# Reading a nanobody interface with a nitrite reductase subunit

The starting design was a nanobody modelled against a surface made mostly of loops on the small subunit of nitrite reductase (NAD(P)H) from Photobacterium.

Target sequence: MSQLTIEPELLKSDRRWVKICHKDELVPNLGVTALINQQQVALYYLPNHEQTAYAIDNWDPIAKAYVMSRGIIGDQDGVLCIASPLLKQHFALATGQCIENPMFALRVWDTCWHNDELWINIEH

Starting nanobody: QLQLVESGGGLVQAGGSLRLSCTASGSVLNMGWFRQGPGKEREFVAYIFFEGGPTYYADSVKGRFTISRDNAKNTLYLQMNSLKSEDTAVYYCAARESKSRPDLVWGKGTRVTVSS

Computed backbone of the complex, before any changes:
């Protein structure tokens, strides 16, 4: 899977928001990896969902590998999730919480859209 | 710093019930209960993913324990029914503070002793 390298750009009114890419650089329902502030972030563009963009840590803390951008979209008991490609553990997209193992979670960044460009809040 | 305070533990006869409470000092993302029995490792008991979201239970407590959350009081509950001697443990509240922080924050625990 190709990796997208993005130079950060801040919103005028909030120095904590970083412009990542135009929506055309994302693949509907598939992950894209971005390197943001020296962290690998998995980006998911889900155009048919209420929230259409998610940013999660690419590091799978259970499998100990940078693989979450290669995950599979799923639903576990009404929770939209990504299944890890290595161990099949499911992480909630909204919160990063591992469903099968509550001791683990992924970091999740807030996202927003501005003029069809994805922005991520990196302050957190 | 987020703080979690458990209460409601005590001595109870087998077959009895207890309700544990955990109050958070600030905003939390999700919350759950873990326990550590004598000579055992800490184990998962129940977790609530988010308000209005699904609940999850360890197989050993399914059908007997109910987790719930009162967002107005920033409080997590564990209703424990049909208690067994193997439920004897220190029960710990755990929570994630935010999506940007994957690590759990832990309470000090509340002791539950189930006598025969």
């Amino acid at each position: 899977m190709s990796q997208l390298t993005i130079e950060p750009e801040l919103l005028k009114s909030d120095r904590r928001w970083v412009k990542i890419c135009h929506k055309d650089e994302l693949v509907p329902n598939l992950g894209v990896t971005a390197l943001i502030n020296q962290q690998q972030v998995a980006l998911y563009y889900l155009p048919n969902h209420e929230q259409t963009a998610y940013a999660i840590d690419n590091w799978d803390p259970i499998a100990k590998a940078y693989v979450m951008s290669r995950g599979i979209i799923g639903d576990q008991d009404g929770v939209l999730c990504i299944a890890s490609p290595l161990l099949k553990q499911h992480f909630a997209l909204a919160t990063g919480q591992c469903i099968e193992n509550p001791m683990f979670a992924l970091r999740v960044w807030d996202t927003c859209w501005h003029n069809d460009e994805l922005w991520i809040n990196i302050e957190h | 710093q987020l703080q979690l305070v458990e209460s409601g533990g005590g001595l109870v006869q087998a077959g009895g019930s207890l309700r544990l409470s955990c109050t958070a000092s600030g905003s939390v993302l999700n919350m759950g209960w873990f326990r550590q029995g004598p000579g055992k490792e800490r184990e998962f008991v129940a977790y609530i993913f988010f308000e209005g979201g699904p609940t999850y239970y360890a197989d050993s407590v399914k059908g007997r324990f109910t987790i719930s959350r009162d967002n107005a009081k920033n409080t997590l509950y564990l209703q424990m029914n049909s208690l067994k001697s193997e439920d004897t443990a220190v029960y710990y509240c755990a929570a994630r503070e935010s999506k940007s922080r994957p690590d759990l924050v832990w309470g000090k625990g509340t002791r539950v002793t189930v006598s025969s």

All structures and binding effects described here were computed rather than measured. Numbering runs sequentially along each chain, not by an antibody scheme, and residues belong to the binder unless marked as the target's.

F34, F44, Y47, L104 and W106 formed a hydrophobic face around target P102 and M103, while N30, Y47 and F49 met target Q97. In the third binding loop (CDR3), R96 hydrogen-bonded to the backbone of target T95, K99 reached target V108 and D110, and P102 rested on target A105. This design was the first lead, and each variant was built on and ranked against the current lead.

## 1. L29Y

L29Y was expected to reduce affinity. Leucine had only grazed target T95, and the tyrosine variant could not be placed reliably. The larger ring may have fitted poorly, but so light a contact explains little.

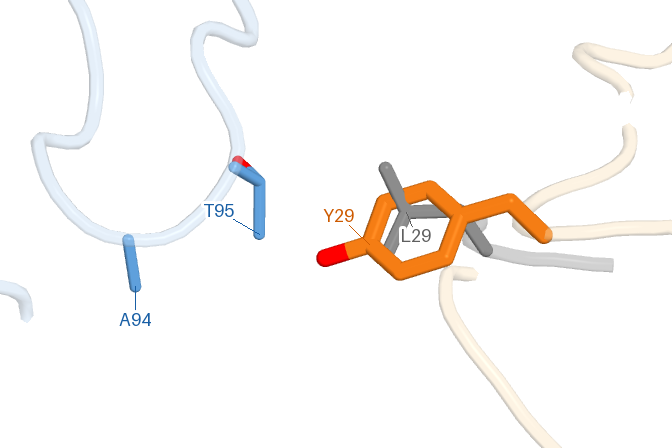
L29Y beside target A94 and T95, with the old side chain gray, the new one orange and target residues blue. The close-ups each come from a single predicted structure, whose polar contacts are dashed; the text goes by what most predictions agree on, which may be fewer bonds.

## 2. R96H/S100P/L104Y

R96H/S100P/L104Y gave a large predicted loss. R96 had bonded to the backbone of target T95, S100 had lain at the interface's edge, and L104 had covered target M103. No dependable binding geometry emerged. Histidine lacks arginine's reach, proline restricts the backbone and tyrosine adds bulk, so any of the three could have contributed.

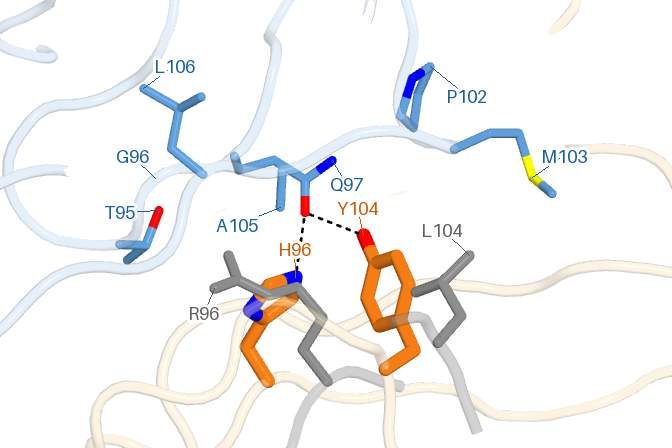
R96H and L104Y near target T95, M103 and A105.

## 3. K99N

K99N underperformed badly in silico. Lysine had lain along target T95 and V108, shared a backbone hydrogen bond with the latter, and formed a salt bridge with target D110. The variant had no reliable placement, plausibly because short, neutral asparagine offers neither the long carbon chain nor the charge.

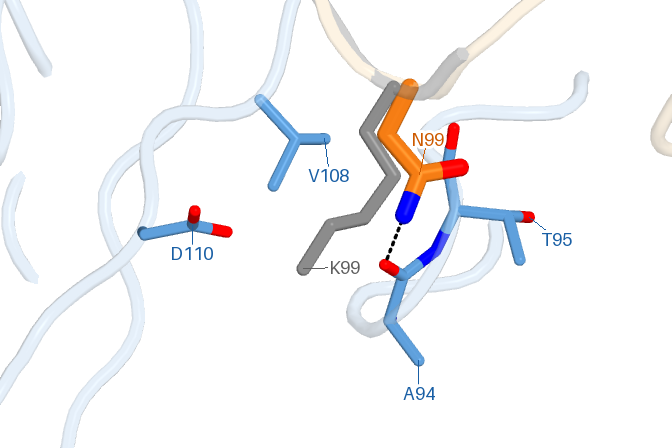
K99N with target T95, V108 and D110.

## 4. P102W

P102W was expected to reduce affinity sharply. Proline had sat against target A105, whereas tryptophan left the binding mode uncertain. The change replaced a compact ring that restrains the backbone with a bulky side chain, which may have disturbed CDR3.

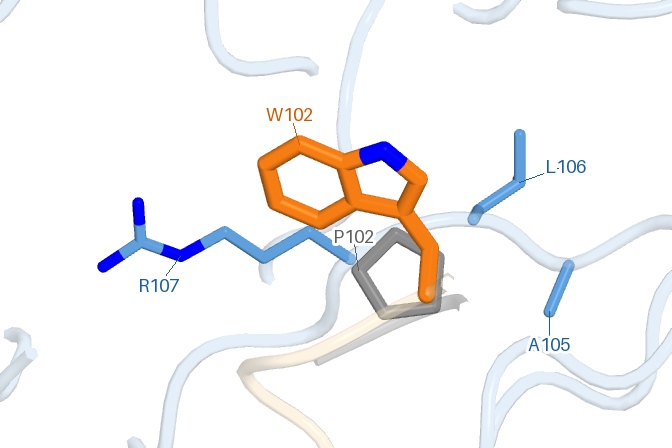
Binder P102W near target A105, L106 and R107.

## 5. S100F

S100F brought a predicted gain and became the current lead. Serine had only brushed target R107, V108 and H124, while phenylalanine settled against target D110 and H124. Its broad ring probably covered surface that serine was too small to use.

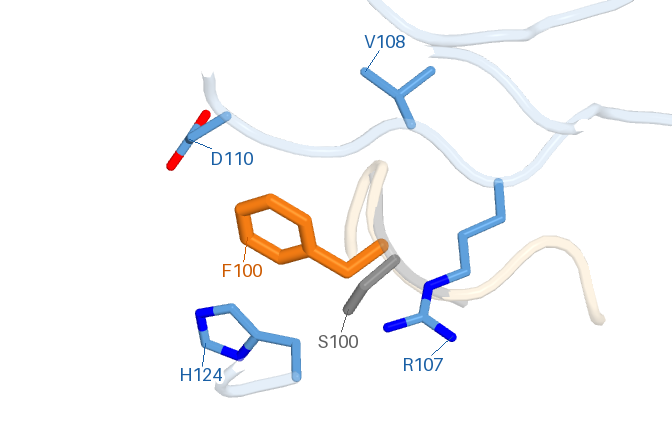
S100F among target R107, V108, D110 and H124.

## 6. K99S

K99S underperformed the current lead in silico. Serine kept the contacts with target T95 and V108 and added a hydrogen bond to the backbone of target A94. Meanwhile F100 traded target D110 for target R107, W109 and E123. These additions apparently did not repay the missing salt bridge, and lysine stayed.

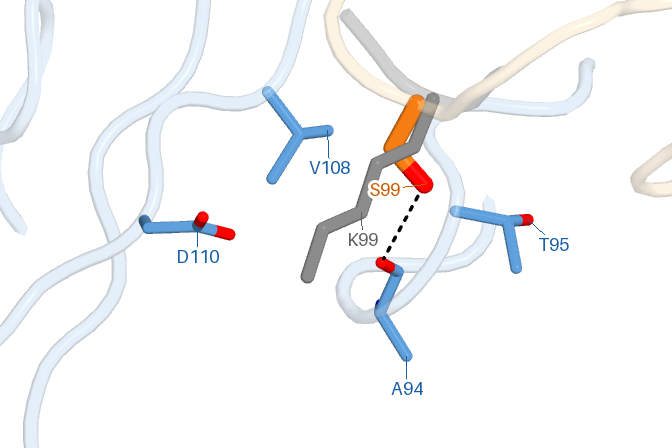
K99S with target A94, T95, V108 and D110.

## 7. Y56K

Y56K was expected to enhance affinity and joined S100F in the current lead. Tyrosine had lightly touched target I99, and lysine skimmed target I99 and E100, while Y47 lost its packing against target Q97. A positive charge near glutamate may have helped, but no salt bridge appeared, so the contacts leave the result unexplained.

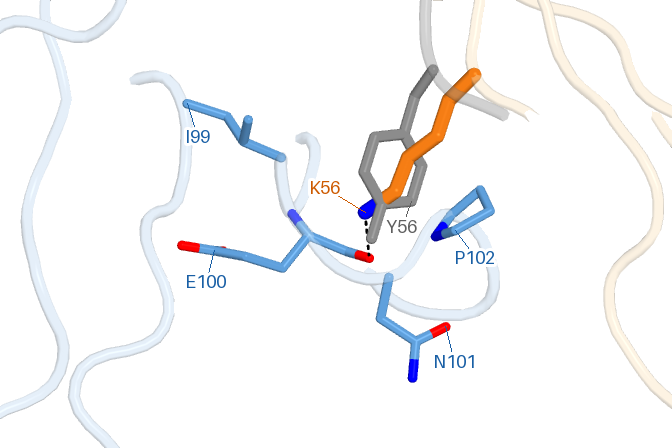
Y56K near target I99 and E100.

## 8. N30T/R96G/L104V

N30T/R96G/L104V produced a steep predicted loss. In the lead, N30 hydrogen-bonded to target Q97, R96 bonded to the backbone of target T95 and L106, and L104 contacted target M103. The variant could not be positioned with confidence. All three replacements have less reach and glycine may also have loosened CDR3, but their effects could not be separated.

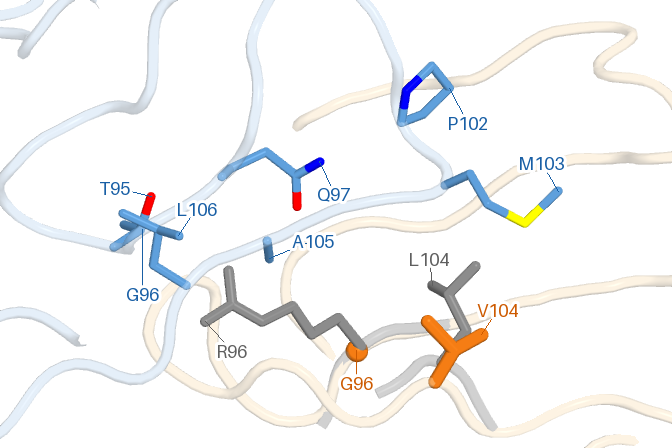
R96G and L104V near target T95, M103 and L106, with the variant laid onto the earlier design's pose.

## 9. G52S/P54N/K56Y

G52S/P54N/K56Y outperformed the current lead in silico and replaced it, keeping S100F while restoring tyrosine at position 56. Neither G52 nor P54 had made a lasting contact. Now S52 brushed target V79 and N54 hydrogen-bonded to target D77, while Y56 stayed peripheral. Nearby, F49 gained packing with target V79, N30 did so with target Q97, and Y47 bonded to the backbone of target C98.

An amide donor suits an aspartate, which makes N54 a plausible contributor, but no variant isolated it.

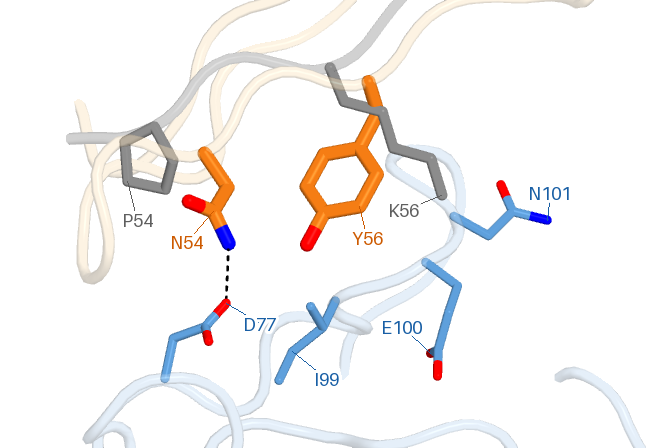
K56Y and P54N with target D77, I99 and E100.

## 10. F49S

F49S was expected to reduce affinity greatly. The ring had spanned target V79, A92, Q97 and I99, and serine held none of them. Y47 also lost its bond to target C98. This largely nonpolar patch seemed to need a broad hydrophobic partner.

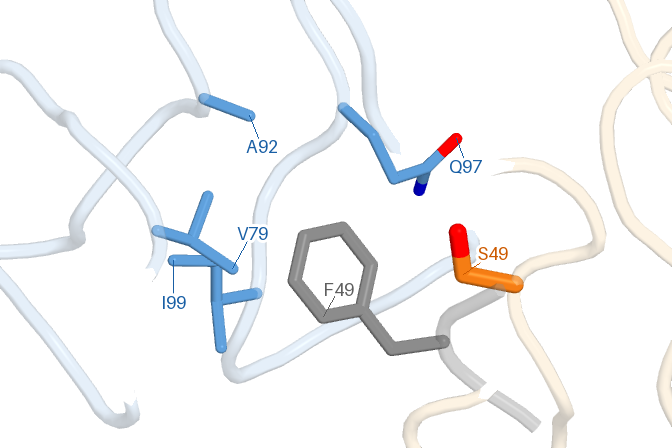
F49S facing target V79, A92, Q97 and I99.

## 11. K99P

For K99P, the predicted loss was large. Proline retained the contact with target T95 and the backbone bond to target V108, but lost the packing against that valine and the salt bridge to target D110. E51 also let go of target T95. The backbone pairing was apparently insufficient without the side chain's contacts.

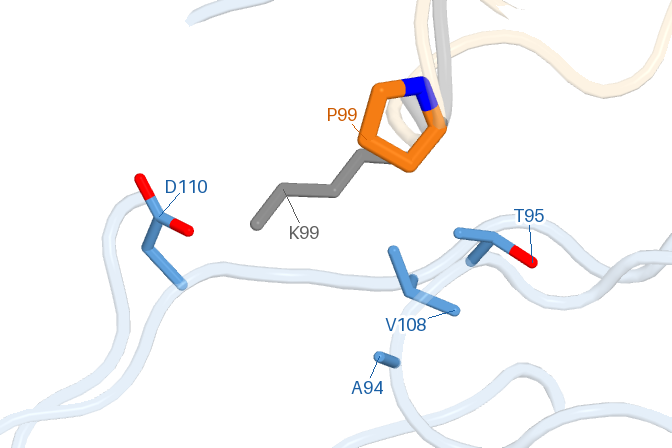
K99P with target T95, V108 and D110.

## 12. P102F

P102F strongly underperformed in silico. Phenylalanine still met target A105 and also reached target R107, yet Y47 lost its bonds to the backbone of target C98 and I99. The extra local contact may have come at the cost of seating elsewhere.

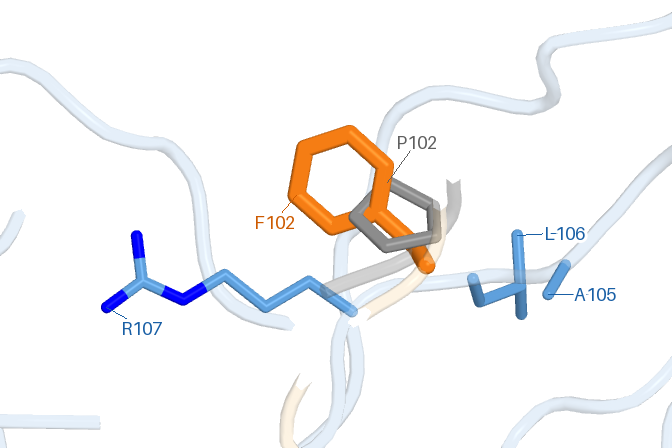
Binder P102F near target A105, L106 and R107.

## 13. Y47T/P102R/L104I

Y47T/P102R/L104I led to a predicted loss. The nanobody adopted a different pose, with R102 bonding to the backbone of target I62 and lying against target I62 and F104. I104 kept the contact with target M103, but T47 only grazed target P102 and M103 and lacked tyrosine's hydrogen bonds. With three changes and a new pose, no single cause could be assigned.

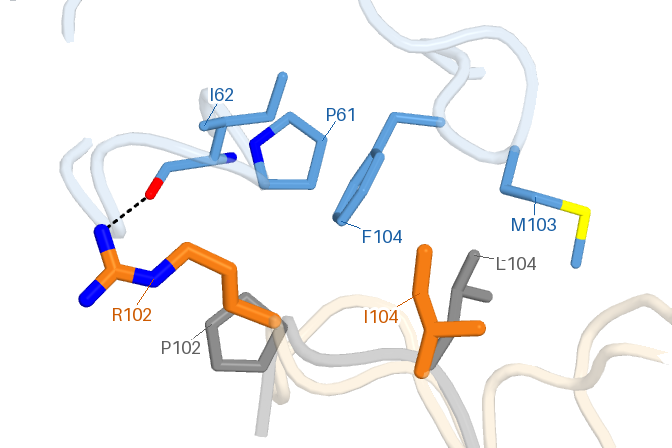
Binder P102R and L104I near target I62, M103 and F104, with the old binder laid onto the new pose.

## 14. P102E

P102E was expected to reduce affinity substantially. Glutamate preserved the contact with target A105, but F34 lost its packing with target P102, N30 its packing with target Q97, and Y47 its bond to target C98. Since aromatic and acidic replacements all fared poorly, proline's value probably lay in shaping the loop.

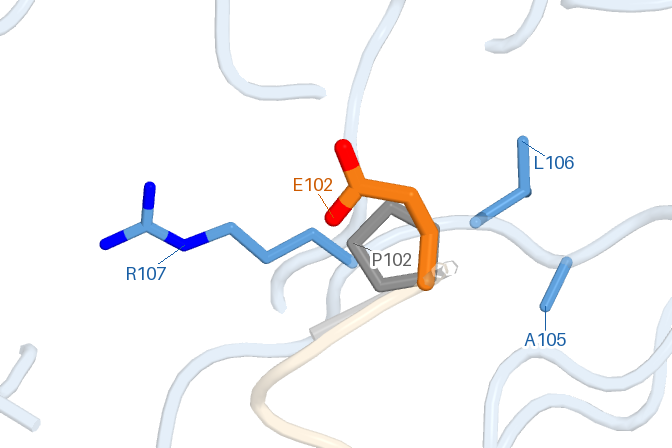
Binder P102E near target A105, L106 and R107.

## 15. L29I/Y47L/F49M

L29I/Y47L/F49M underperformed by a wide margin in silico. I29 sat more firmly against target T95. L47 contacted target Q97 and P102 but had no hydroxyl for the backbone of target C98 and I99, and M49 made only glancing contacts where the ring had packed. The two aromatic replacements are likely causes, suggesting that hydrophobicity alone was not enough.

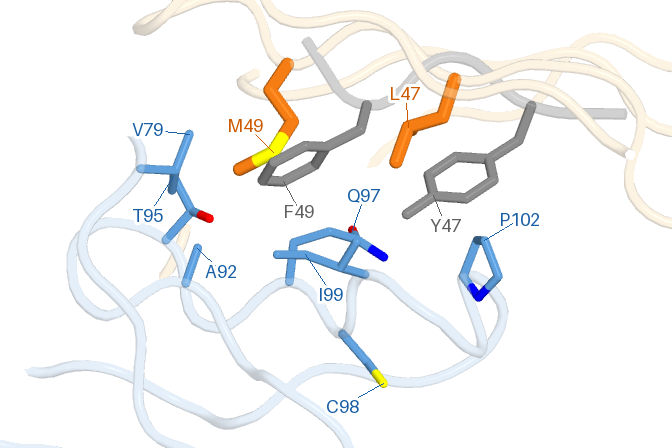
Y47L and F49M with target V79, A92, Q97, C98, I99 and P102.

## 16. E51I

E51I caused a heavy predicted loss. Glutamate had lain against target V79 and T95 and hydrogen-bonded to the threonine, which isoleucine scarcely reached. Y47's bonds to the target backbone also disappeared. A polar tip here may have helped to hold neighbouring contacts in place.

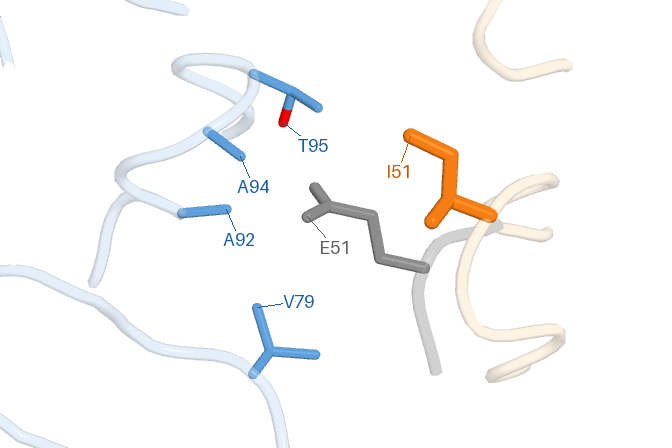
E51I beside target V79 and T95.

## 17. K99N

K99N, this time made on the lead from variant 9, was again expected to reduce affinity sharply. Asparagine kept the contact with target T95 and the backbone bond to target V108, but lost the valine packing and the salt bridge. The pose shifted, and F100 gained contacts with target R107. Every replacement for lysine removed the charge, and serine's milder loss may reflect its retained valine packing and added hydrogen bond.

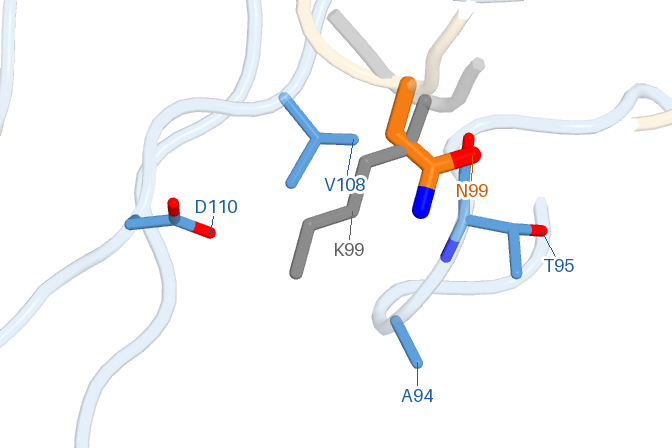
K99N with target A94, T95, V108 and D110.

## The overall best design

Variant 9 ranked highest, far outperforming the start in silico with a confidently modelled interface. Its net changes were G52S/P54N/S100F.

Final nanobody: QLQLVESGGGLVQAGGSLRLSCTASGSVLNMGWFRQGPGKEREFVAYIFFESGNTYYADSVKGRFTISRDNAKNTLYLQMNSLKSEDTAVYYCAARESKFRPDLVWGKGTRVTVSS

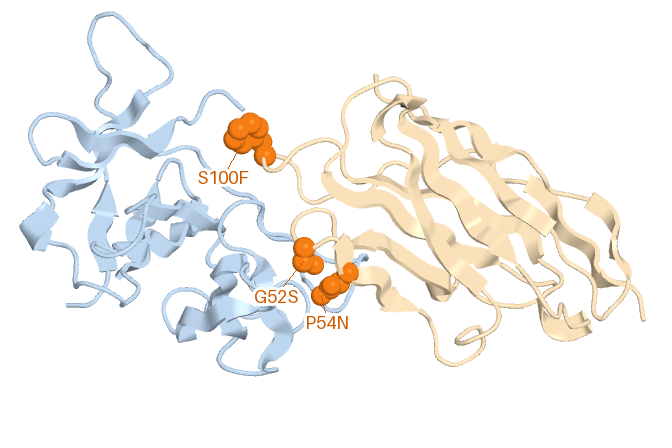
The whole final complex, with the target pale blue, the binder pale orange and side chains that differ from the start as orange spheres.

## What this target wants from a binder

In CDR3, the predictions favored a long, positive lysine at position 99 for target V108 and D110, an aromatic ring at 100 beside target H124, and proline at 102. Elsewhere they favored phenylalanine at 49 over the patch around target V79, and a hydrogen-bonding glutamate at 51 for target T95. Single changes supported each of these choices.

Evidence from grouped changes was less direct. It favored keeping the hydrogen bonds of N30 to target Q97, N54 to target D77, and Y47 and R96 to the target backbone, along with nonpolar L104 on target M103. F34, F44 and W106 completed the hydrophobic face but were never varied.

The predictions disfavored short, neutral residues at 99, aromatic or acidic ones at 102, serine at 49, isoleucine at 51 and tyrosine at 29. New contacts did not generally make up for losing the established anchors.